# Shaping a nanobody against an AraC-type arabinose-binding domain

The target is a bacterial protein containing an AraC-type arabinose-binding/dimerisation domain.

Target sequence: MHQQMKELPLVEDYGEGFRSRMVEWGGMIVSYETFPNGTDATPLFKGLPGDMCQAPHWGYILKGRVRIKTTNRDFVLKTGDVYYLEPGHVPVYEEDTEVLEFSPREAYQHTIDVVNKNIAASPGAKPLMSERHD

Starting nanobody sequence: QVQLQESGGGLVQPGGSLRLSCAASGFTIGDAAMSWVRQAPGEGREWVSSILRNVNFTFYAKSVKGRFTIARDNVKNTLYLLMDSLKSDDTAVYYCAKIKIVGNEAYYSWGQGTQVTVSS

Folding the sequences together gives this model.
């Protein structure tokens, strides 16, 4: 299996801002994502252990600069870095950033499930669902 | 049907502020990705800001970052754009949009728009 990054299934698109393309291959989520400068992912992980993403990630920074916050230390990823993120991290994008990232589906699903449960616990809120609301 | 109704536009001097509102009906605004998009006379549409479904995760175009704030009130089913430090270049019709992804394409449901004019 192979595909151009820009031809992967589109999951989110907010114009020139956030765009997310993802596919599952061989038990791994393969993602190509763009984030505008100043994006802080902290609210996405509220309620997870340490309020941090617990999915391990392998990836490559195509362009940009990302501060990774962990329990022990913060460090920076930038254009050209190949990386491994251990469970327990939060990205904060300090430049417009493009990233190619690989995460085990099962581990990534656990993060998604917790986020959805947190959303569903709000009065009147609905879980994250497919785009069938028309 | 999905319906979006923008309001709060008007004439303002440079450096001024405005708050745009977008009343949504036919869907729960917190369940959808929402955007503000603007169109100046004789130009194409320009993305301004977005907010993700189900969380208050926000994005801004470089031209408005630090000056504009997108916000959502799920109780009132309303999207807001708080605009500060307005410039003449911000003059445009502002549209509220609901985003839907079908296959590999993004589709937008638009409101009628509200005119913002920034002039001395």
């Amino acid at each position: 299996m192979h595909q151009q990054m820009k031809e992967l299934p589109l999951v989110e698109d907010y114009g020139e801002g956030f765009r997310s393309r993802m596919v599952e291959w061989g038990g791994m989520i393969v993602s190509y994502e763009t984030f505008p400068n100043g994006t802080d992912a902290t609210p996405l992980f509220k309620g997870l252990p340490g309020d941090m993403c617990q999915a391990p990630h392998w990836g490559y920074i195509l362009k940009g600069r990302v501060r990774i916050k962990t329990t022990n230390r913060d460090f920076v990823l930038k254009t050209g870095d190949v990386y491994y993120l251990e469970p327990g991290h939060v990205p904060v994008y300090e430049e417009d950033t493009e990233v190619l990232e690989f995460s085990p589906r099962e581990a990534y699903q656990h993060t998604i499930d917790v986020v959805n449960k947190n959303i569903a616990a709000s009065p009147g809120a609905k879980p994250l669902m497919s785009e069938r609301h028309d | 049907q999905v319906q979006l109704q923008e309001s709060g536009g008007g004439l303002v001097q440079p450096g001024g502020s405005l708050r745009l509102s977008c009343a949504a009906s036919g869907f729960t605004i917190g369940d959808a990705a929402m955007s503000w998009v603007r169109q100046a006379p004789g130009e194409g549409r320009e993305w301004v800001s977005s907010i993700l479904r189900n969380v208050n995760f926000t994005f801004y175009a470089k031209s408005v970052k630090g000056r504009f704030t997108i916000a959502r009130d799920n109780v009132k089913n309303t999207l807001y754009l708080l605009m500060d430090s307005l410039k003449s270049d911000d003059t445009a019709v502002y549209y509220c949009a609901k985003i839907k992804i079908v296959g590999n394409e993004a589709y937008y449901s638009w409101g009628q728009g509200t005119q913002v004019t920034v002039s001395s």

The site draws on the target's E7 to R21 segment, mostly strand and loop, a loop and helix between P36 and L44, and the helical residue I119. It mixes acidic, aromatic and aliphatic side chains with several glycines. Numbering is sequential along each chain and follows no antibody scheme.

Nothing here is measured: the structures are predicted, and the effect of each change is inferred from a computed assessment of the interface. Each design is built on, and compared with, the best so far, called the parent sequence.

## D31Y and I101L

The binder's D31 in CDR1 becomes tyrosine, and I101 in CDR3 becomes leucine. Neither has assignable contacts, because the starting nanobody cannot be placed reliably on the target. The design ranks lower. Its placement is also uncertain, leaving no structural explanation, and both changes are dropped.

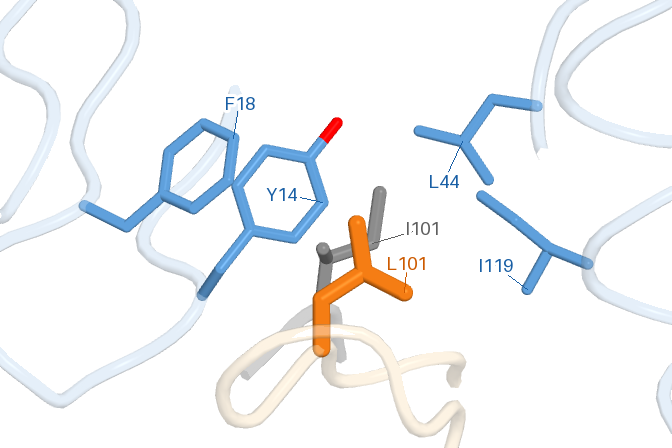
Binder change I101L near target Y14, F18, L44 and I119, with the old binder overlaid on the new pose, the old side chain gray, the new one orange and target residues blue. Throughout, dashed lines are the polar contacts of just the one model drawn; the text counts only contacts that most of the models share.

## F57L

Leucine replaces the aromatic F57 in the binder's CDR2, whose partners are likewise undefined. This change is predicted to impair binding. No dependable pose emerges to show why, and the parent sequence stands.

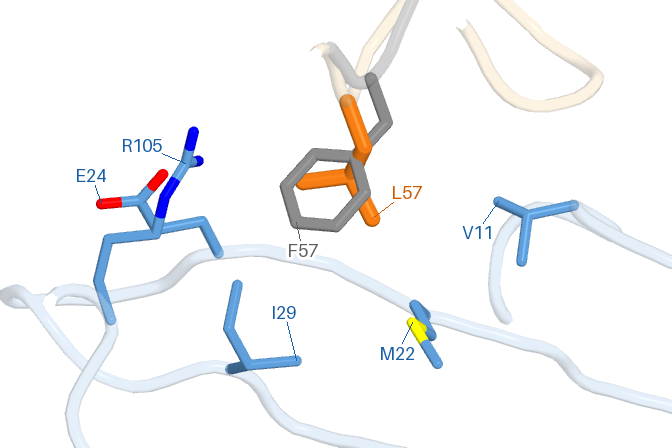
Binder change F57L with target V11, M22, E24, I29 and R105, the old binder overlaid on the new pose.

## L52M

The binder's L52, also in CDR2 and without defined contacts, becomes methionine. The design ranks far higher and becomes the parent sequence. A credible complex now appears, with M52 resting against target Y14. A flexible, unbranched side chain may fit against that aromatic ring more easily than branched leucine does.

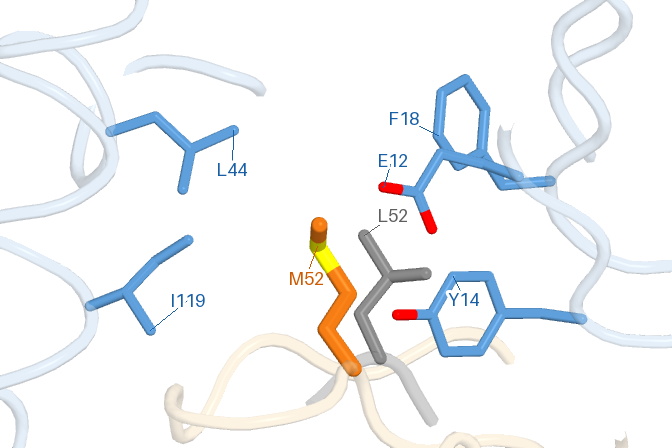
Binder change L52M among target E12, Y14, F18, L44 and I119.

## A33Y and N104F

Two binder residues become aromatic. A33 in CDR1 lies against target Y14, while N104 in CDR3 touches target P9 and hydrogen-bonds to the backbone of E7 and L10. Together the changes are predicted to impair binding severely, and neither is kept. The binder loses its reliable placement. Tyrosine may crowd Y14, and phenylalanine cannot reproduce the hydrogen bonds of an amide side chain, but the two effects cannot be separated.

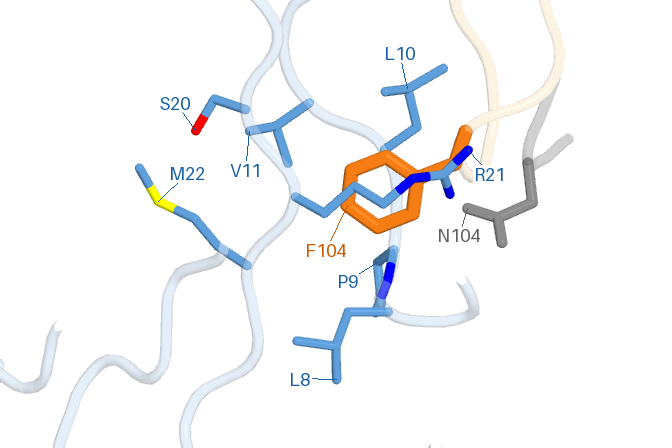
Binder change N104F overlaid on the earlier pose, near target L8 to V11 and S20 to M22.

## G30Y

Tyrosine replaces the binder's G30, a CDR1 residue with no consistent target contact. The ranking is essentially unchanged, and glycine stays. The new ring only grazes target A125, probably burying too little surface to matter.

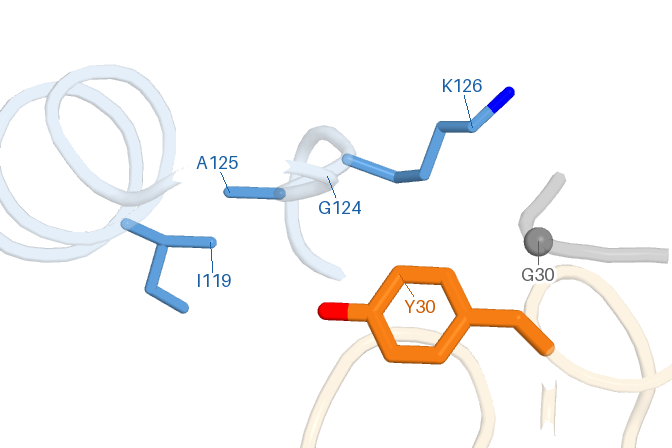
Binder change G30Y with target I119, G124, A125 and K126.

## A106P

In the binder's CDR3, A106 sits against target D13 and is changed to proline. The change is predicted to improve binding and joins M52 in the parent sequence. P106 still meets D13, while binder F59 loses contact with target Y14. The contacts alone do not explain the gain; proline may restrict the loop to a shape that suits the site.

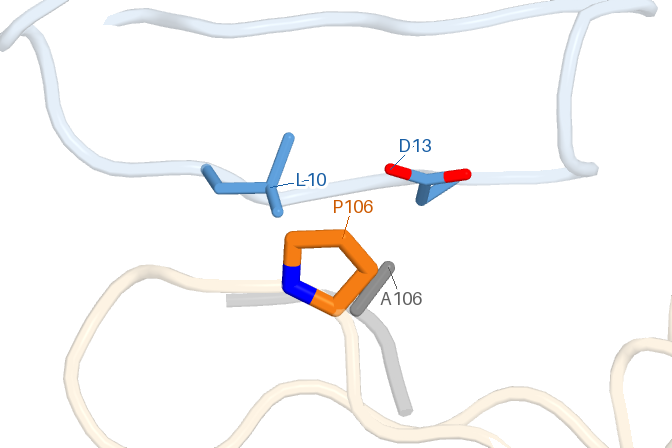
Binder change A106P beside target L10 and D13.

## V55F and I101Y

The binder's V55 in CDR2, which has no persistent target partner, becomes phenylalanine. Its I101, which lies along target L10, V11 and E12, becomes tyrosine. This design ranks far lower and is set aside. No trustworthy pose remains. Tyrosine may be too bulky against the target strand, although F55 could also be responsible.

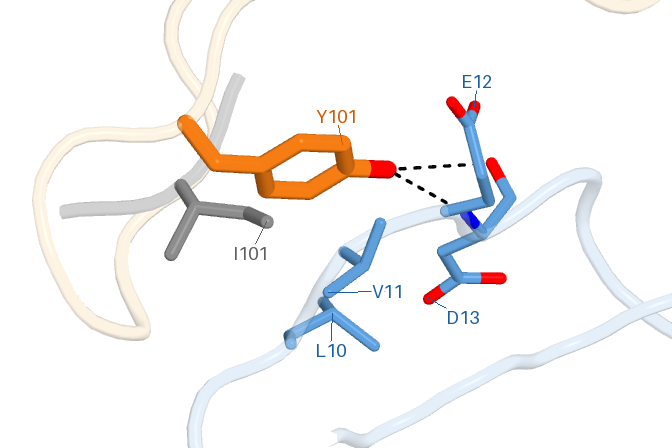
Binder change I101Y beside target L10, V11, E12 and D13.

## Y107E

Glutamate replaces the binder's Y107, a CDR3 residue that makes no lasting contact with the target. Predicted binding stays about level, and the parent sequence is retained. E107 finds no regular partner either, which probably explains why exchanging a ring for a charge matters so little.

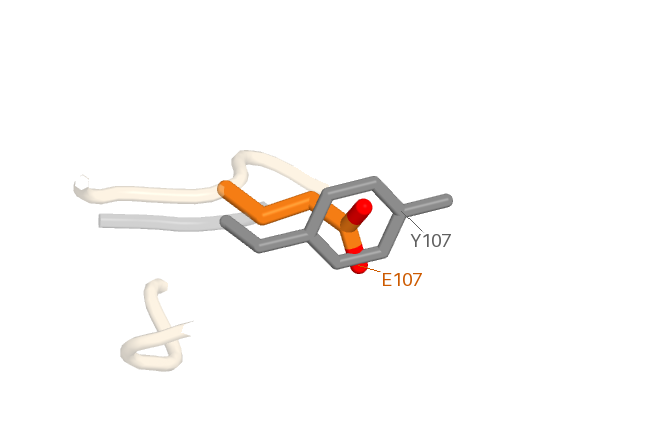
Binder change Y107E, with no target residue near enough to be drawn.

## G30Y in the presence of P106

The binder's G30, still without a regular contact, again becomes tyrosine, now in a parent sequence carrying P106. The design ranks about the same and is not adopted. Y30 does not settle on the target, and binder N104 loses its hydrogen bond to the backbone of target E7, suggesting that this bond is dispensable.

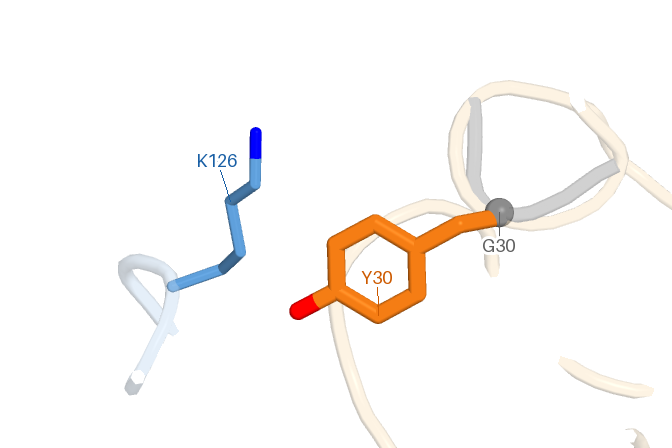
Binder change G30Y with target K126, the old binder overlaid on the new pose.

## I99H and P106H

Histidines replace two residues of the binder's CDR3: I99, which touches target D13 and Y14, and P106, which touches D13. The pair ranks lower and is discarded.

In a shifted pose, H106 still meets D13, but H99 retains only Y14. Binder S50 and R53 lose their hydrogen bonds to Y14, and binder F59 exchanges target G17 for Y14. Poorer nonpolar packing at 99, a looser loop without proline, or both may disturb this region.

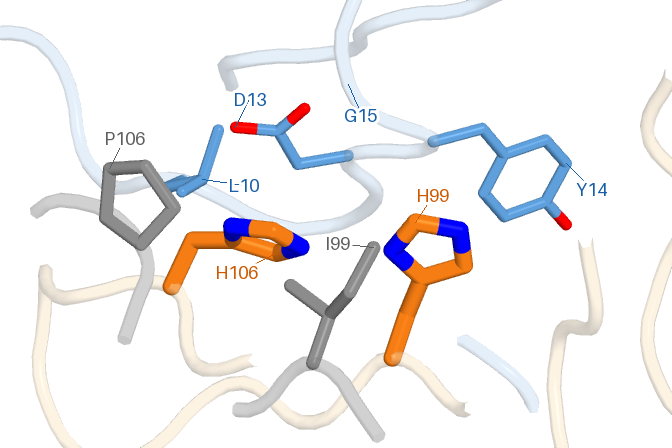
Binder changes I99H and P106H with target L10, D13, Y14 and G15.

## S50W

The binder's S50 in CDR2 nestles against target Y14 and hydrogen-bonds to its backbone. Changing it to tryptophan is predicted to impair binding greatly, so serine stays.

W50 keeps both interactions and also reaches target E16 and G17, while binder P106 gains target L10. However, the pose moves: binder W47 loses target G17, binder K65 loses target G38, and binder N104 loses its bond to target E7. The large indole probably pushes the nanobody out of position, at a cost the added contacts do not repay.

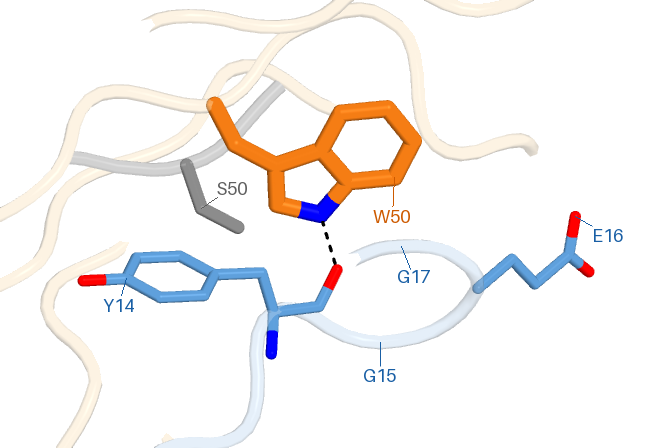
Binder change S50W beside target Y14, G15, E16 and G17.

## N104Y and P106Y

Tyrosines replace binder N104, which touches target P9 and bonds to the backbone of E7 and L10, and binder P106, which rests on target D13. The design ranks far below the parent sequence, which is kept. The complex can no longer be modelled with confidence. Losing the amide, losing proline's constraint and adding two large rings could each contribute.

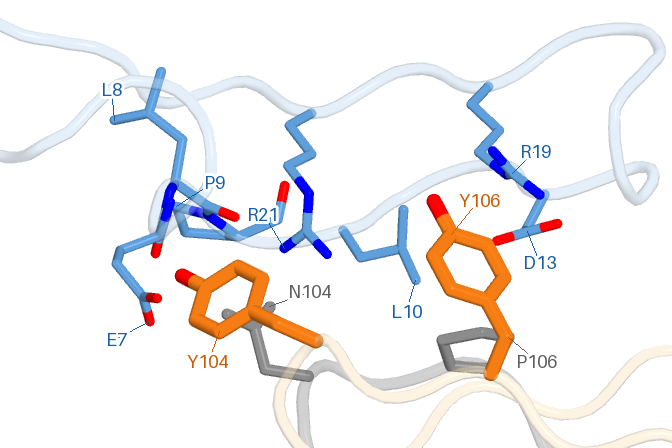
Binder changes N104Y and P106Y overlaid on the earlier pose, with target E7 to L10, D13, R19 and R21.

## F57L and Y108E

The binder's F57, now lying against target T39, D40 and L44, becomes leucine. Its Y108 in CDR3, which only brushes target D13 and G15, becomes glutamate. These changes are predicted to impair binding sharply and are not carried forward.

L57 keeps only L44, and E108 has no stable contact. As the pose shifts, binder R53 loses its hydrogen bond to target Y14, while binder F59 gains contact with that residue. In the framework, W47 trades target P36 for G15, and K65 trades target G38 for a bond to the N37 backbone. Reduced packing at 57 or repulsion between E108 and target D13 could underlie the result.

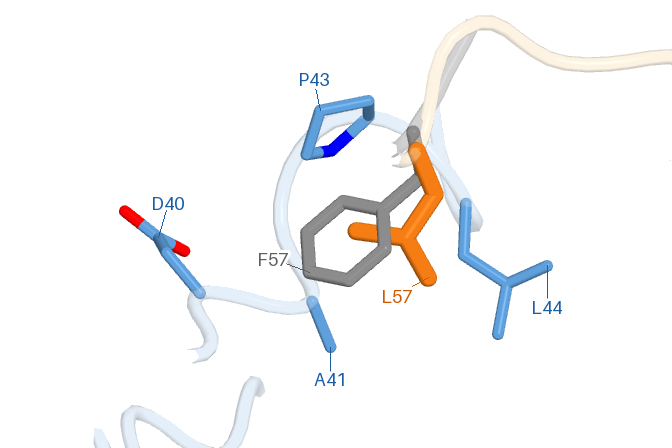
Binder change F57L with target D40, A41, P43 and L44, the old binder overlaid on the new pose.

## S50M

Methionine replaces binder S50, which contacts target Y14 and bonds to its backbone. The design ranks much lower, and serine is again retained. No reliable pose is found. Taken with S50W, this suggests that the space is too tight for a large side chain, even a flexible one.

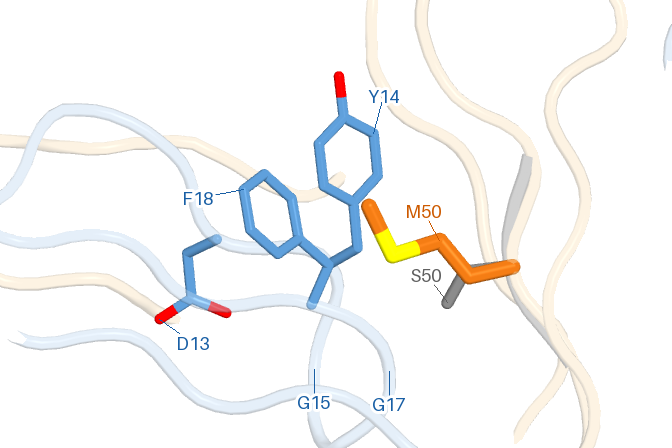
Binder change S50M overlaid on the earlier pose, with target D13, Y14, G15, G17 and F18.

## M52Y and F57L

In the binder's CDR2, M52, which touches target Y14 and F18, becomes tyrosine, and F57, which touches target T39, D40 and L44, becomes leucine. The design ranks higher, and both changes are kept.

Y52 retains Y14 and F18, reaches L44 and hydrogen-bonds to target E12. L57 only skims target T39, D40, A41 and P43. The pose shifts, with binder F59 regaining target Y14 and binder N104 losing its bond to target E7.

Both earlier designs containing F57L rank lower than their parent sequences, so tyrosine is a plausible source of the gain, its ring suiting the hydrophobic patch and its hydroxyl the nearby carboxylate. Yet M52Y is never tested alone, and the smaller leucine may make room for it near L44.

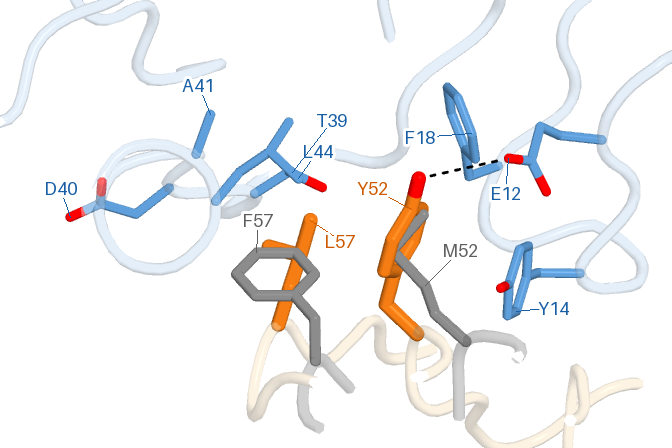
Binder changes M52Y and F57L with target E12, Y14, F18, T39, D40, A41 and L44.

## The design with L52Y, F57L and A106P

The best design carries these three changes. It ranks far higher than the starting nanobody, and its interface is confidently predicted.

Final sequence: QVQLQESGGGLVQPGGSLRLSCAASGFTIGDAAMSWVRQAPGEGREWVSSIYRNVNLTFYAKSVKGRFTIARDNVKNTLYLLMDSLKSDDTAVYYCAKIKIVGNEPYYSWGQGTQVTVSS

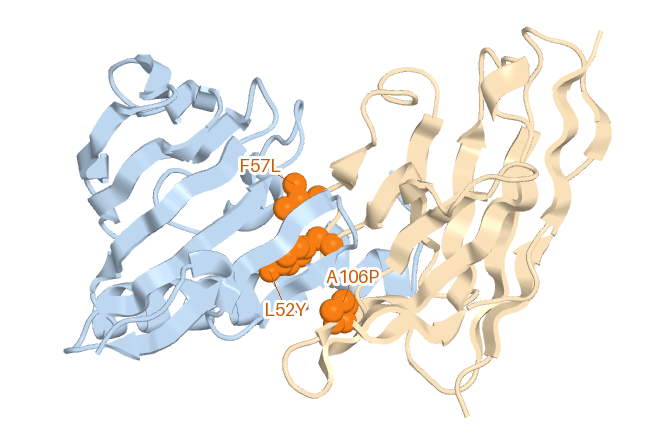
The final complex, with the target pale blue, the binder pale orange and the changed side chains Y52, L57 and P106 as orange spheres.

## What the predictions favor

The modelled interface centres on target Y14, surrounded by binder A33, S50, Y52, R53, F59 and I99. The predictions favor a small serine at 50 and, less certainly, alanine at 33. At 52 they prefer methionine to leucine, and prefer tyrosine further when it is paired with L57. Target E12 takes a hydrogen bond from Y52 and forms a salt bridge with R53, suggesting a role for a donor and a positive charge there.

In CDR3, the predictions favor proline at 106. They also support keeping aliphatic I99 and I101 along the target strand and polar N104 at the backbone of target L10, though that evidence comes from paired changes. Binder W47, F59 and K65 extend the interface onto the target's P36 to T39 loop, and binder N54 meets target I119; alternatives at these positions are untested.

The changes to avoid are large side chains at 50 and, more tentatively, aromatic replacements at 33, 99, 101, 104 and 106, or F57L without Y52. The changes tried at binder positions 30 and 107, which lie outside the contact surface, leave predicted binding about the same.